The target was thiol reductase thioredoxin from Roseomonas.

Target sequence: MASIIAFSAFGRLPMRPVTDPELDSVLAESAPGEVSILYLWGSRCADCDAVRTALRSKPESFRWPGVRWLESDLRDDLRLATRFGLLGIPAFLIFAGRRPRGRITGWPGVPTFTRLVGEQLQRLH

Starting nanobody, numbered sequentially along the chain: EVQLVESGGGVVQPGGSLRLSCAASGFTLSINVSYWYRQAAGIERELIASINPRGSTSYVDSVKGRFTISRDNSENTMYLQMNSLRAEDTGLYYCASDKYRGSGRYGYFDFYWGQGTLVTVSS

A model of the two together, with the target as the first chain:
Amino acid sequence: MASIIAFSAFGRLPMRPVTDPELDSVLAESAPGEVSILYLWGSRCADCDAVRTALRSKPESFRWPGVRWLESDLRDDLRLATRFGLLGIPAFLIFAGRRPRGRITGWPGVPTFTRLVGEQLQRLH
Amino acid sequence: EVQLVESGGGVVQPGGSLRLSCAASGFTLSINVSYWYRQAAGIERELIASINPRGSTSYVDSVKGRFTISRDNSENTMYLQMNSLRAEDTGLYYCASDKYRGSGRYGYFDFYWGQGTLVTVSS
């Protein structure tokens, strides 16, 4: 019933922490039509600080029907960066079920980020 | 027009080898991350191998040491060398790649999929 919430880094947006070994089973739990966005982040990351500020100040800009948030602190588990070939953070991986559909690397600001995610969601329908 | 075309699937005996190819057109593989997925009957597609622009590779445990992903940038083609094949490797093999669509300070990538090539490891 209650969401897993990581208030210190993500404001009031609930994000479920995942590691590399957990990711496939967590994605398999997706409801039909559910999209997962996996936020990959870490320390010493100015753009991750900008994301944190945006999440805290504009949390509703990150909420879409049928979208759940996952997160991984790459200081805890670098294997997700390796699996998806990432060269930097922040990164946002967009999944339909287990299938990746898109990714955003870096931080383009809230208006651009929400437009890009919206475009991905439209393609899934 | 973006296309990914797999080839090289077939029937082999356990312990045999196959080399799959994935030819890309409409974009450049070497600046994007590319992947091999497989799908056994009744199961969703699973990621089995990836290669990034720097040439770094990753594999799931079930194929490590048996499968090798590689890329030939001059042919805009990636490969999956499959050795020591097992019955559980039977399935439809898909290549996938993201395609860069953004510029500036951030990256935006769409995933594209091939149609799949069938690998059957017969007992």

All structures and binding effects described here were computed, not measured.

## Round 1: Position 107

The edit G107L replaced a glycine in the binder's CDR3 loop whose backbone hydrogen-bonded to both the backbone and side chain of target Thr105. The predicted effect was a looser hold on the target. The variant could not be placed reliably, and the starting sequence remained the working design. A leucine may have hindered the close approach to this target strand.

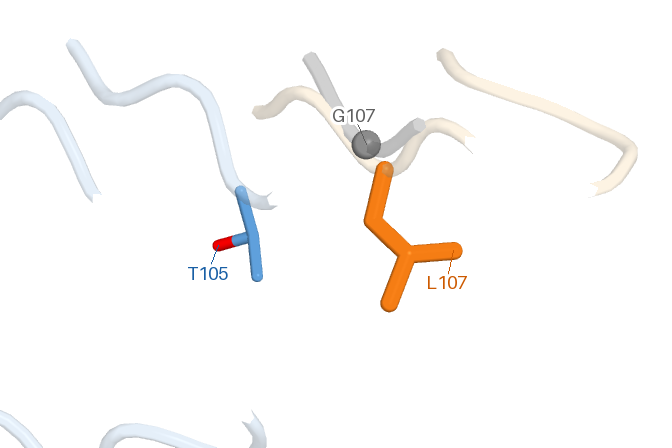
G107L beside target Thr105, with the old residue in gray, the new in orange and the target in blue. Only one of the repeated predictions is pictured each time, with dashes for its possible hydrogen bonds; the text follows the consensus of the predictions, so the two can differ.

## Round 2: CDR1 and CDR3

This round combined V33L, R101Y, Y106S and F111W. Binder Val33 had touched target Gly85, and binder Arg101 lay near the like-charged target Arg123. Binder Tyr106 had covered target Gly106, Pro108, Thr112 and Leu116, while binder Phe111 lay along target Pro100 to Gly102.

Relative to the working design, the variant was predicted to bind worse. No dependable structure emerged, though losing the broad tyrosine contact was one plausible cause.

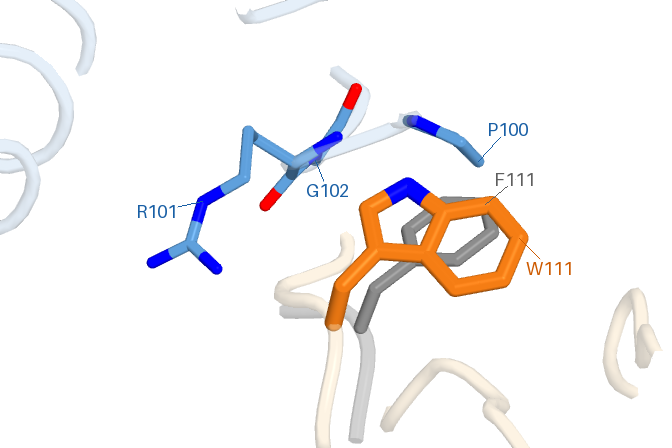
F111W with target Pro100, Arg101 and Gly102.

## Round 3: Position 110

D110Q removed the charge from a CDR3 aspartate that formed a salt bridge with target Arg123 and a hydrogen bond with Gln120. The edit was computed to be neutral for binding and was not kept. The glutamine rested against Arg123 and hydrogen-bonded to it, suggesting that an uncharged polar contact could stand in for the ion pair.

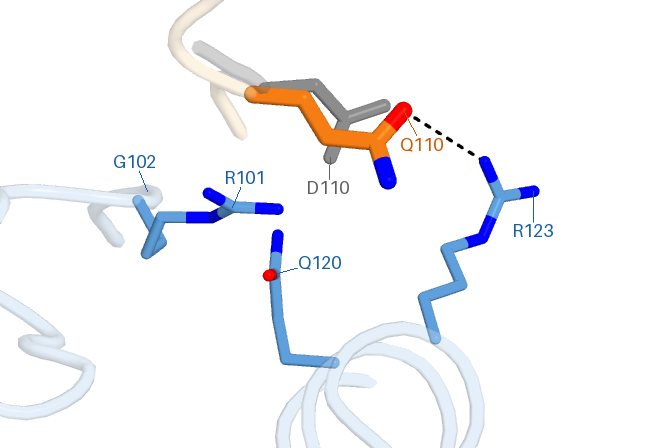
D110Q with target Arg101, Gly102, Gln120 and Arg123.

## Round 4: Position 109

F109L altered a CDR3 residue that lay against target Arg103 and paired with its backbone. The modelled hold became looser, and the new contacts were uncertain. A flat ring probably supported the long arginine side chain better than a branched leucine could.

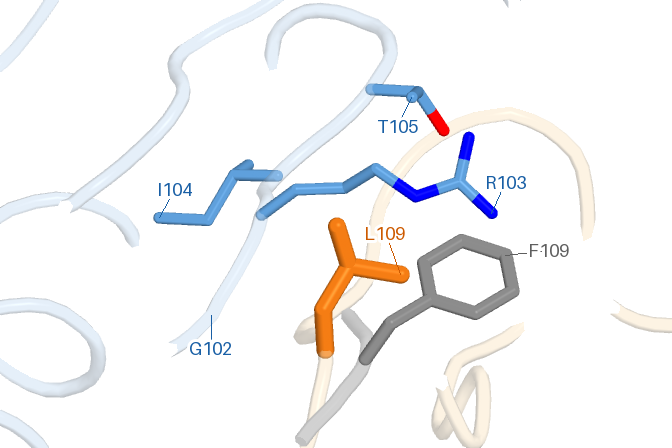
F109L laid onto the working design's pose, beside target Gly102 to Thr105.

## Round 5: Position 58 and CDR3

S58Q, in CDR2, accompanied Y106T, G107H and F109W. The serine had touched target Thr82, the tyrosine the patch around target Pro108, and the glycine and phenylalanine the target strand at Thr105 and Arg103.

This set was expected to bind worse than the working design. It gave no trustworthy binding geometry. Shrinking Tyr106 or enlarging Gly107 of the binder might have been responsible, but the edits could not be separated.

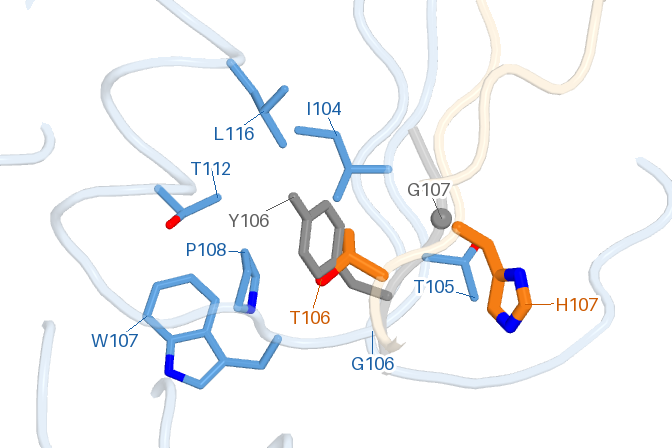
Y106T and G107H with target Thr105, Gly106, Pro108, Thr112 and Leu116.

## Round 6: CDR2 and position 108

The CDR2 edits S50G, R54A and T57V were joined by Y108N. The serine had hydrogen-bonded to the backbone of target Arg83, the arginine had met target Leu87, and the threonine had grazed target Thr82. Binder Tyr108 had nestled against target Ile104, Leu116 and Gln120, hydrogen-bonding to the last.

Together the edits were a predicted setback, with no clear placement on the target. One possible reason was that a small, polar asparagine could not cover the hydrophobic surface of Ile104 and Leu116.

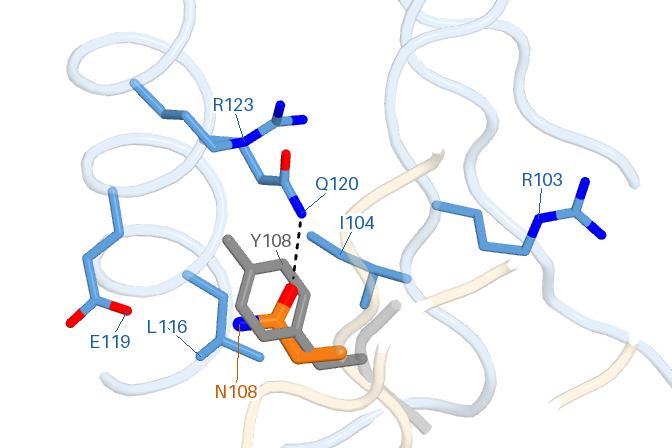
Y108N with target Ile104, Leu116 and Gln120.

## Round 7: All three loops

Y35L, R54L, G107N and Y108L were made together. The original residues had contacted, respectively, target Phe84, Leu87, Thr105 and the surface around Ile104. The computed hold was looser, and no settled arrangement was found. Leucine may have been too short to replace the tyrosines, although losing the glycine could also have explained the result.

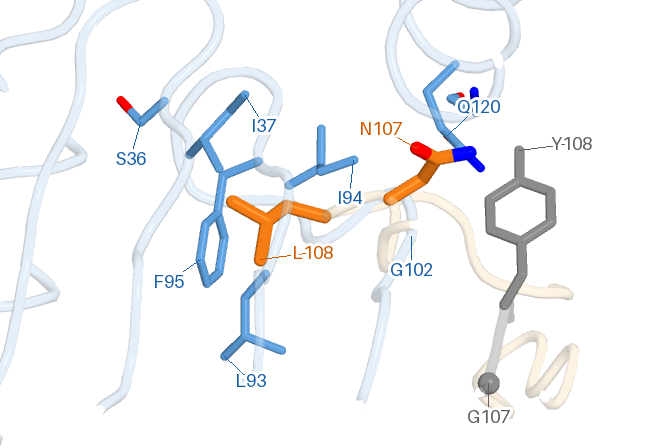
Y108L and G107N laid onto the working design's pose, with target residues including Leu93, Gly102, Leu116 and Gln120.

## Round 8: Position 98

D98W exchanged a CDR3 aspartate, salt-bridged to target Arg103, for tryptophan. The variant was predicted to bind far better and became the working design.

The indole ring spread across target Leu93, Pro100, Gly102 and Arg103. Burying this largely nonpolar patch was probably worth much more than the salt bridge. Other contacts changed too: binder Asn32 gained a hydrogen bond to target Arg103, binder Trp113 reached target Arg99, and binder Tyr35 took over from Ser50 in bonding to the backbone of target Arg83. Binder Val33 and Tyr37 lost touch with target Gly85 and Pro100.

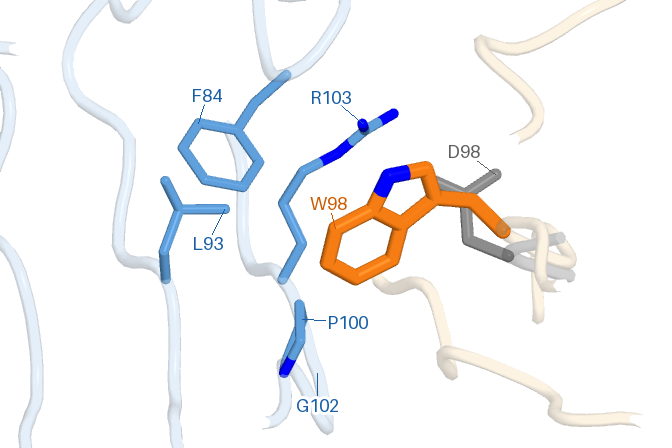
D98W with target Phe84, Leu93, Pro100, Gly102 and Arg103.

## Round 9: Positions 98 and 107 to 109

W98Q came with G107H, Y108F and F109Y. The tryptophan had covered the patch at target Leu93, while the other three residues ran along target Arg103 to Thr105, the tyrosine also hydrogen-bonding to target Gln120 and the Leu116 backbone.

In the prediction, these edits were a large setback. The complex could not be modelled with confidence, but earlier rounds pointed to loss of the tryptophan and glycine as likely causes.

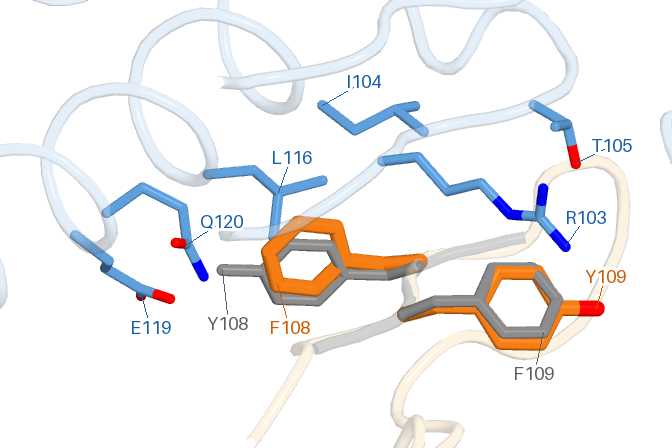
Y108F and F109Y with target Arg103, Ile104, Leu116 and Gln120.

## Round 10: Positions 50 and 108 to 110

S50W was combined with Y108F, F109Y and D110Q. Binder Ser50 now had no consistent partner. The tyrosine had contacted target Ile104, Leu116 and Gln120, the phenylalanine target Arg103, and the aspartate target Gln120 and Arg123. The predicted hold was tighter, and all four edits entered the working design.

Binder Trp50 leaned on target Arg83. Phe108 kept the former tyrosine's packing without its hydrogen bonds, and Tyr109 preserved the contacts with target Arg103. Binder Gln110 only brushed target Arg101 and Arg123, and the binder's own Arg101 no longer sat near Arg123. Added packing or reduced charge repulsion may have helped, but no single edit could be credited.

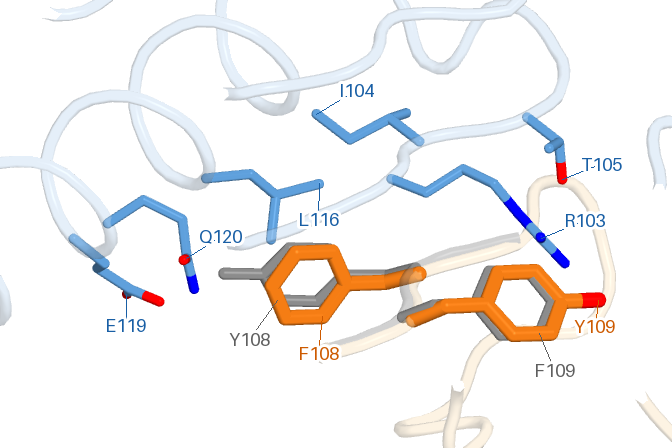
Y108F and F109Y beside target Arg103 to Thr105, Leu116 and Gln120.

## Round 11: Position 108

F108Y restored the hydroxyl to the ring lying against target Ile104, Leu116 and Gln120. Binding was predicted to be about the same, so the working design kept Phe108. The hydrogen bond to Gln120 returned but apparently added little, perhaps because water could satisfy the same groups. The previous gain therefore probably came from edits other than Y108F.

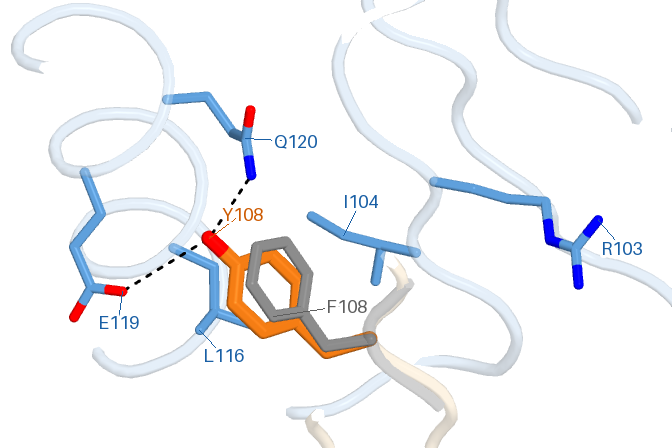
F108Y with target Ile104, Leu116 and Gln120.

## Round 12: Alternating CDR3 positions

This round introduced R105Y, G107N, Y109W and F111M. Binder Arg105 had no lasting contact, whereas the other three residues formed backbone hydrogen bonds with target Thr105, Arg103 and Arg101. The combination was a large computed setback.

The backbone pairing survived, and binder Tyr105 found no steady partner. However, the binder shifted, its Asn107 lacked the bond to the side chain of target Thr105, and its Phe108 lost target Leu116. Backbone pairing alone thus seemed insufficient to preserve the fit.

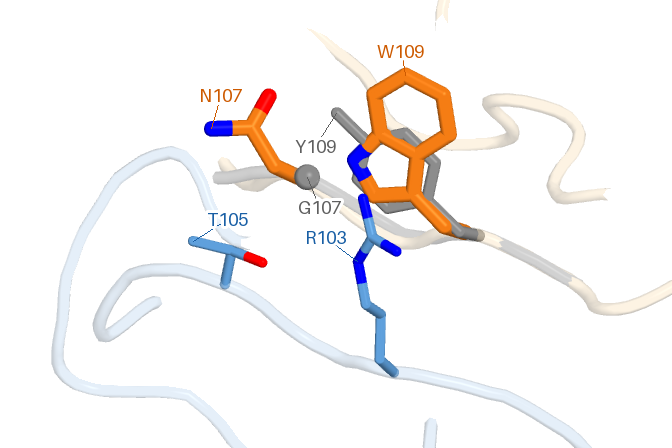
Y109W and G107N with target Arg103 and Thr105.

## Round 13: CDR3 rings and glycine

W98Y, Y106R, G107N and Y109F changed residues that had contacted, in order, the target's Leu93 patch, Pro108 patch, Thr105 and Arg103. The modelled hold was far looser, and the binder's position was uncertain. Tyrosine might have covered less than tryptophan, and arginine might have suited the mostly nonpolar Pro108 patch poorly, but neither edit was tested alone.

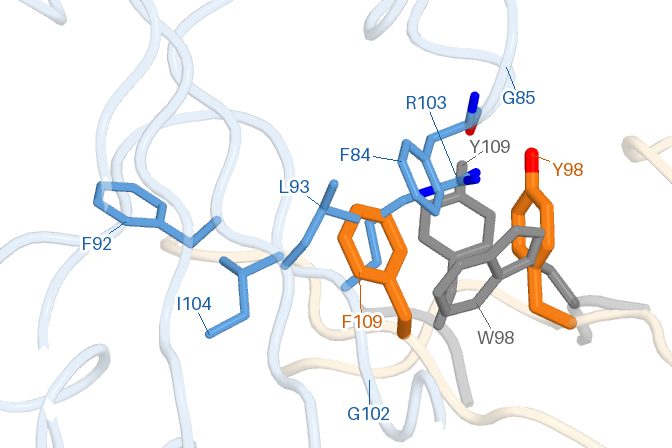
Y109F and W98Y laid onto the working design's pose, with target residues including Phe84, Leu93, Gly102 and Arg103.

## Round 14: Four aromatic positions

W50E, W98Y, Y106Q and Y109N replaced rings that had rested on target Arg83, the Leu93 patch, the Pro108 patch and Arg103. The variant was expected to bind far worse than the working design, and it yielded no reliable complex. Any attraction between glutamate and Arg83 presumably failed to offset the loss of so much aromatic surface.

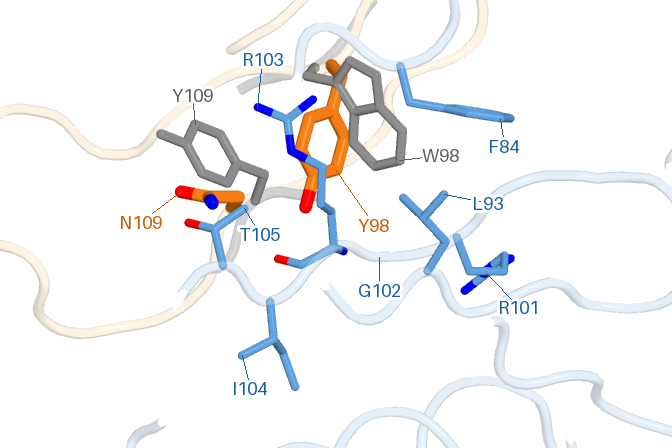
W98Y and Y109N laid onto the working design's pose, with target Phe84, Leu93 and Arg101 to Thr105.

## Round 15: Position 107 revisited

G107L was made alone in the current working design, where the glycine still bonded to the backbone and side chain of target Thr105. The edit was a predicted setback for binding. Leucine kept the backbone pairing but lost the bond to the threonine side chain, as asparagine had. Glycine probably allowed a local geometry that larger residues could not match.

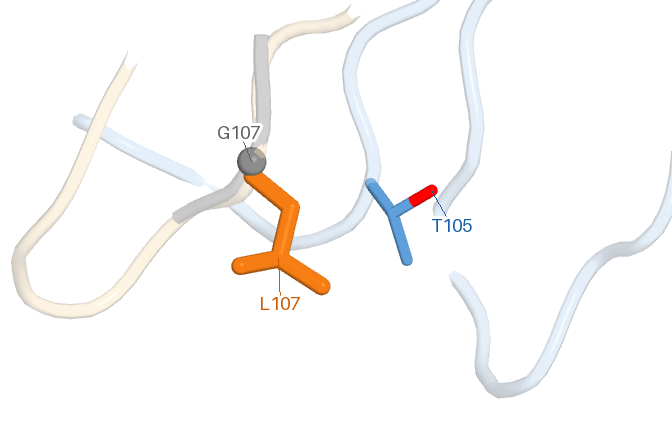
G107L with target Thr105.

## What the predictions favor

The best design came from round 10 and carried S50W, D98W, Y108F, F109Y and D110Q. It was predicted to bind far better than the starting nanobody, with moderate confidence in the modelled interface.

Final sequence: EVQLVESGGGVVQPGGSLRLSCAASGFTLSINVSYWYRQAAGIERELIAWINPRGSTSYVDSVKGRFTISRDNSENTMYLQMNSLRAEDTGLYYCASWKYRGSGRYGFYQFYWGQGTLVTVSS

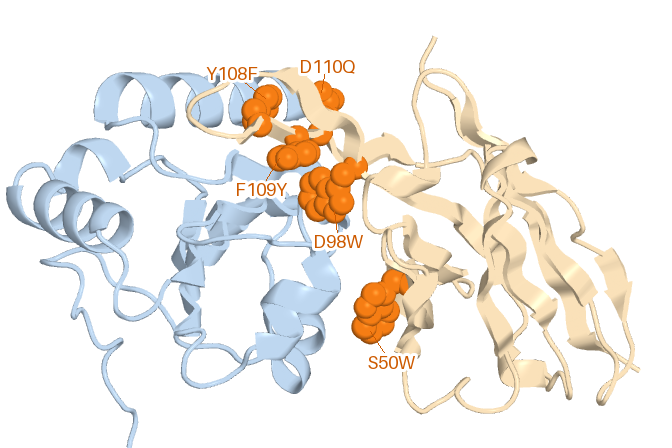
The whole final complex, with the target in pale blue, the binder in pale orange and side chains that differ from the start as orange spheres.

The predictions favored a CDR3 whose positions 107, 109 and 111 paired with the backbone of target Thr105, Arg103 and Arg101, with aromatic rings covering the surrounding surface. The clearest preference was for tryptophan at binder position 98, over target Leu93 and Pro100. Binder position 107 favored glycine, 108 accepted phenylalanine or tyrosine about equally, and 109 appeared to suit either ring. Binder Trp50, Tyr106 and Phe111 completed the aromatic contacts, though their individual contributions were never isolated.

The salt bridges at binder positions 98 and 110 and the hydroxyl at 108 appeared dispensable. The predictions argued against adding a side chain at 107, placing leucine at 109, or trading several interface rings for smaller or more polar residues.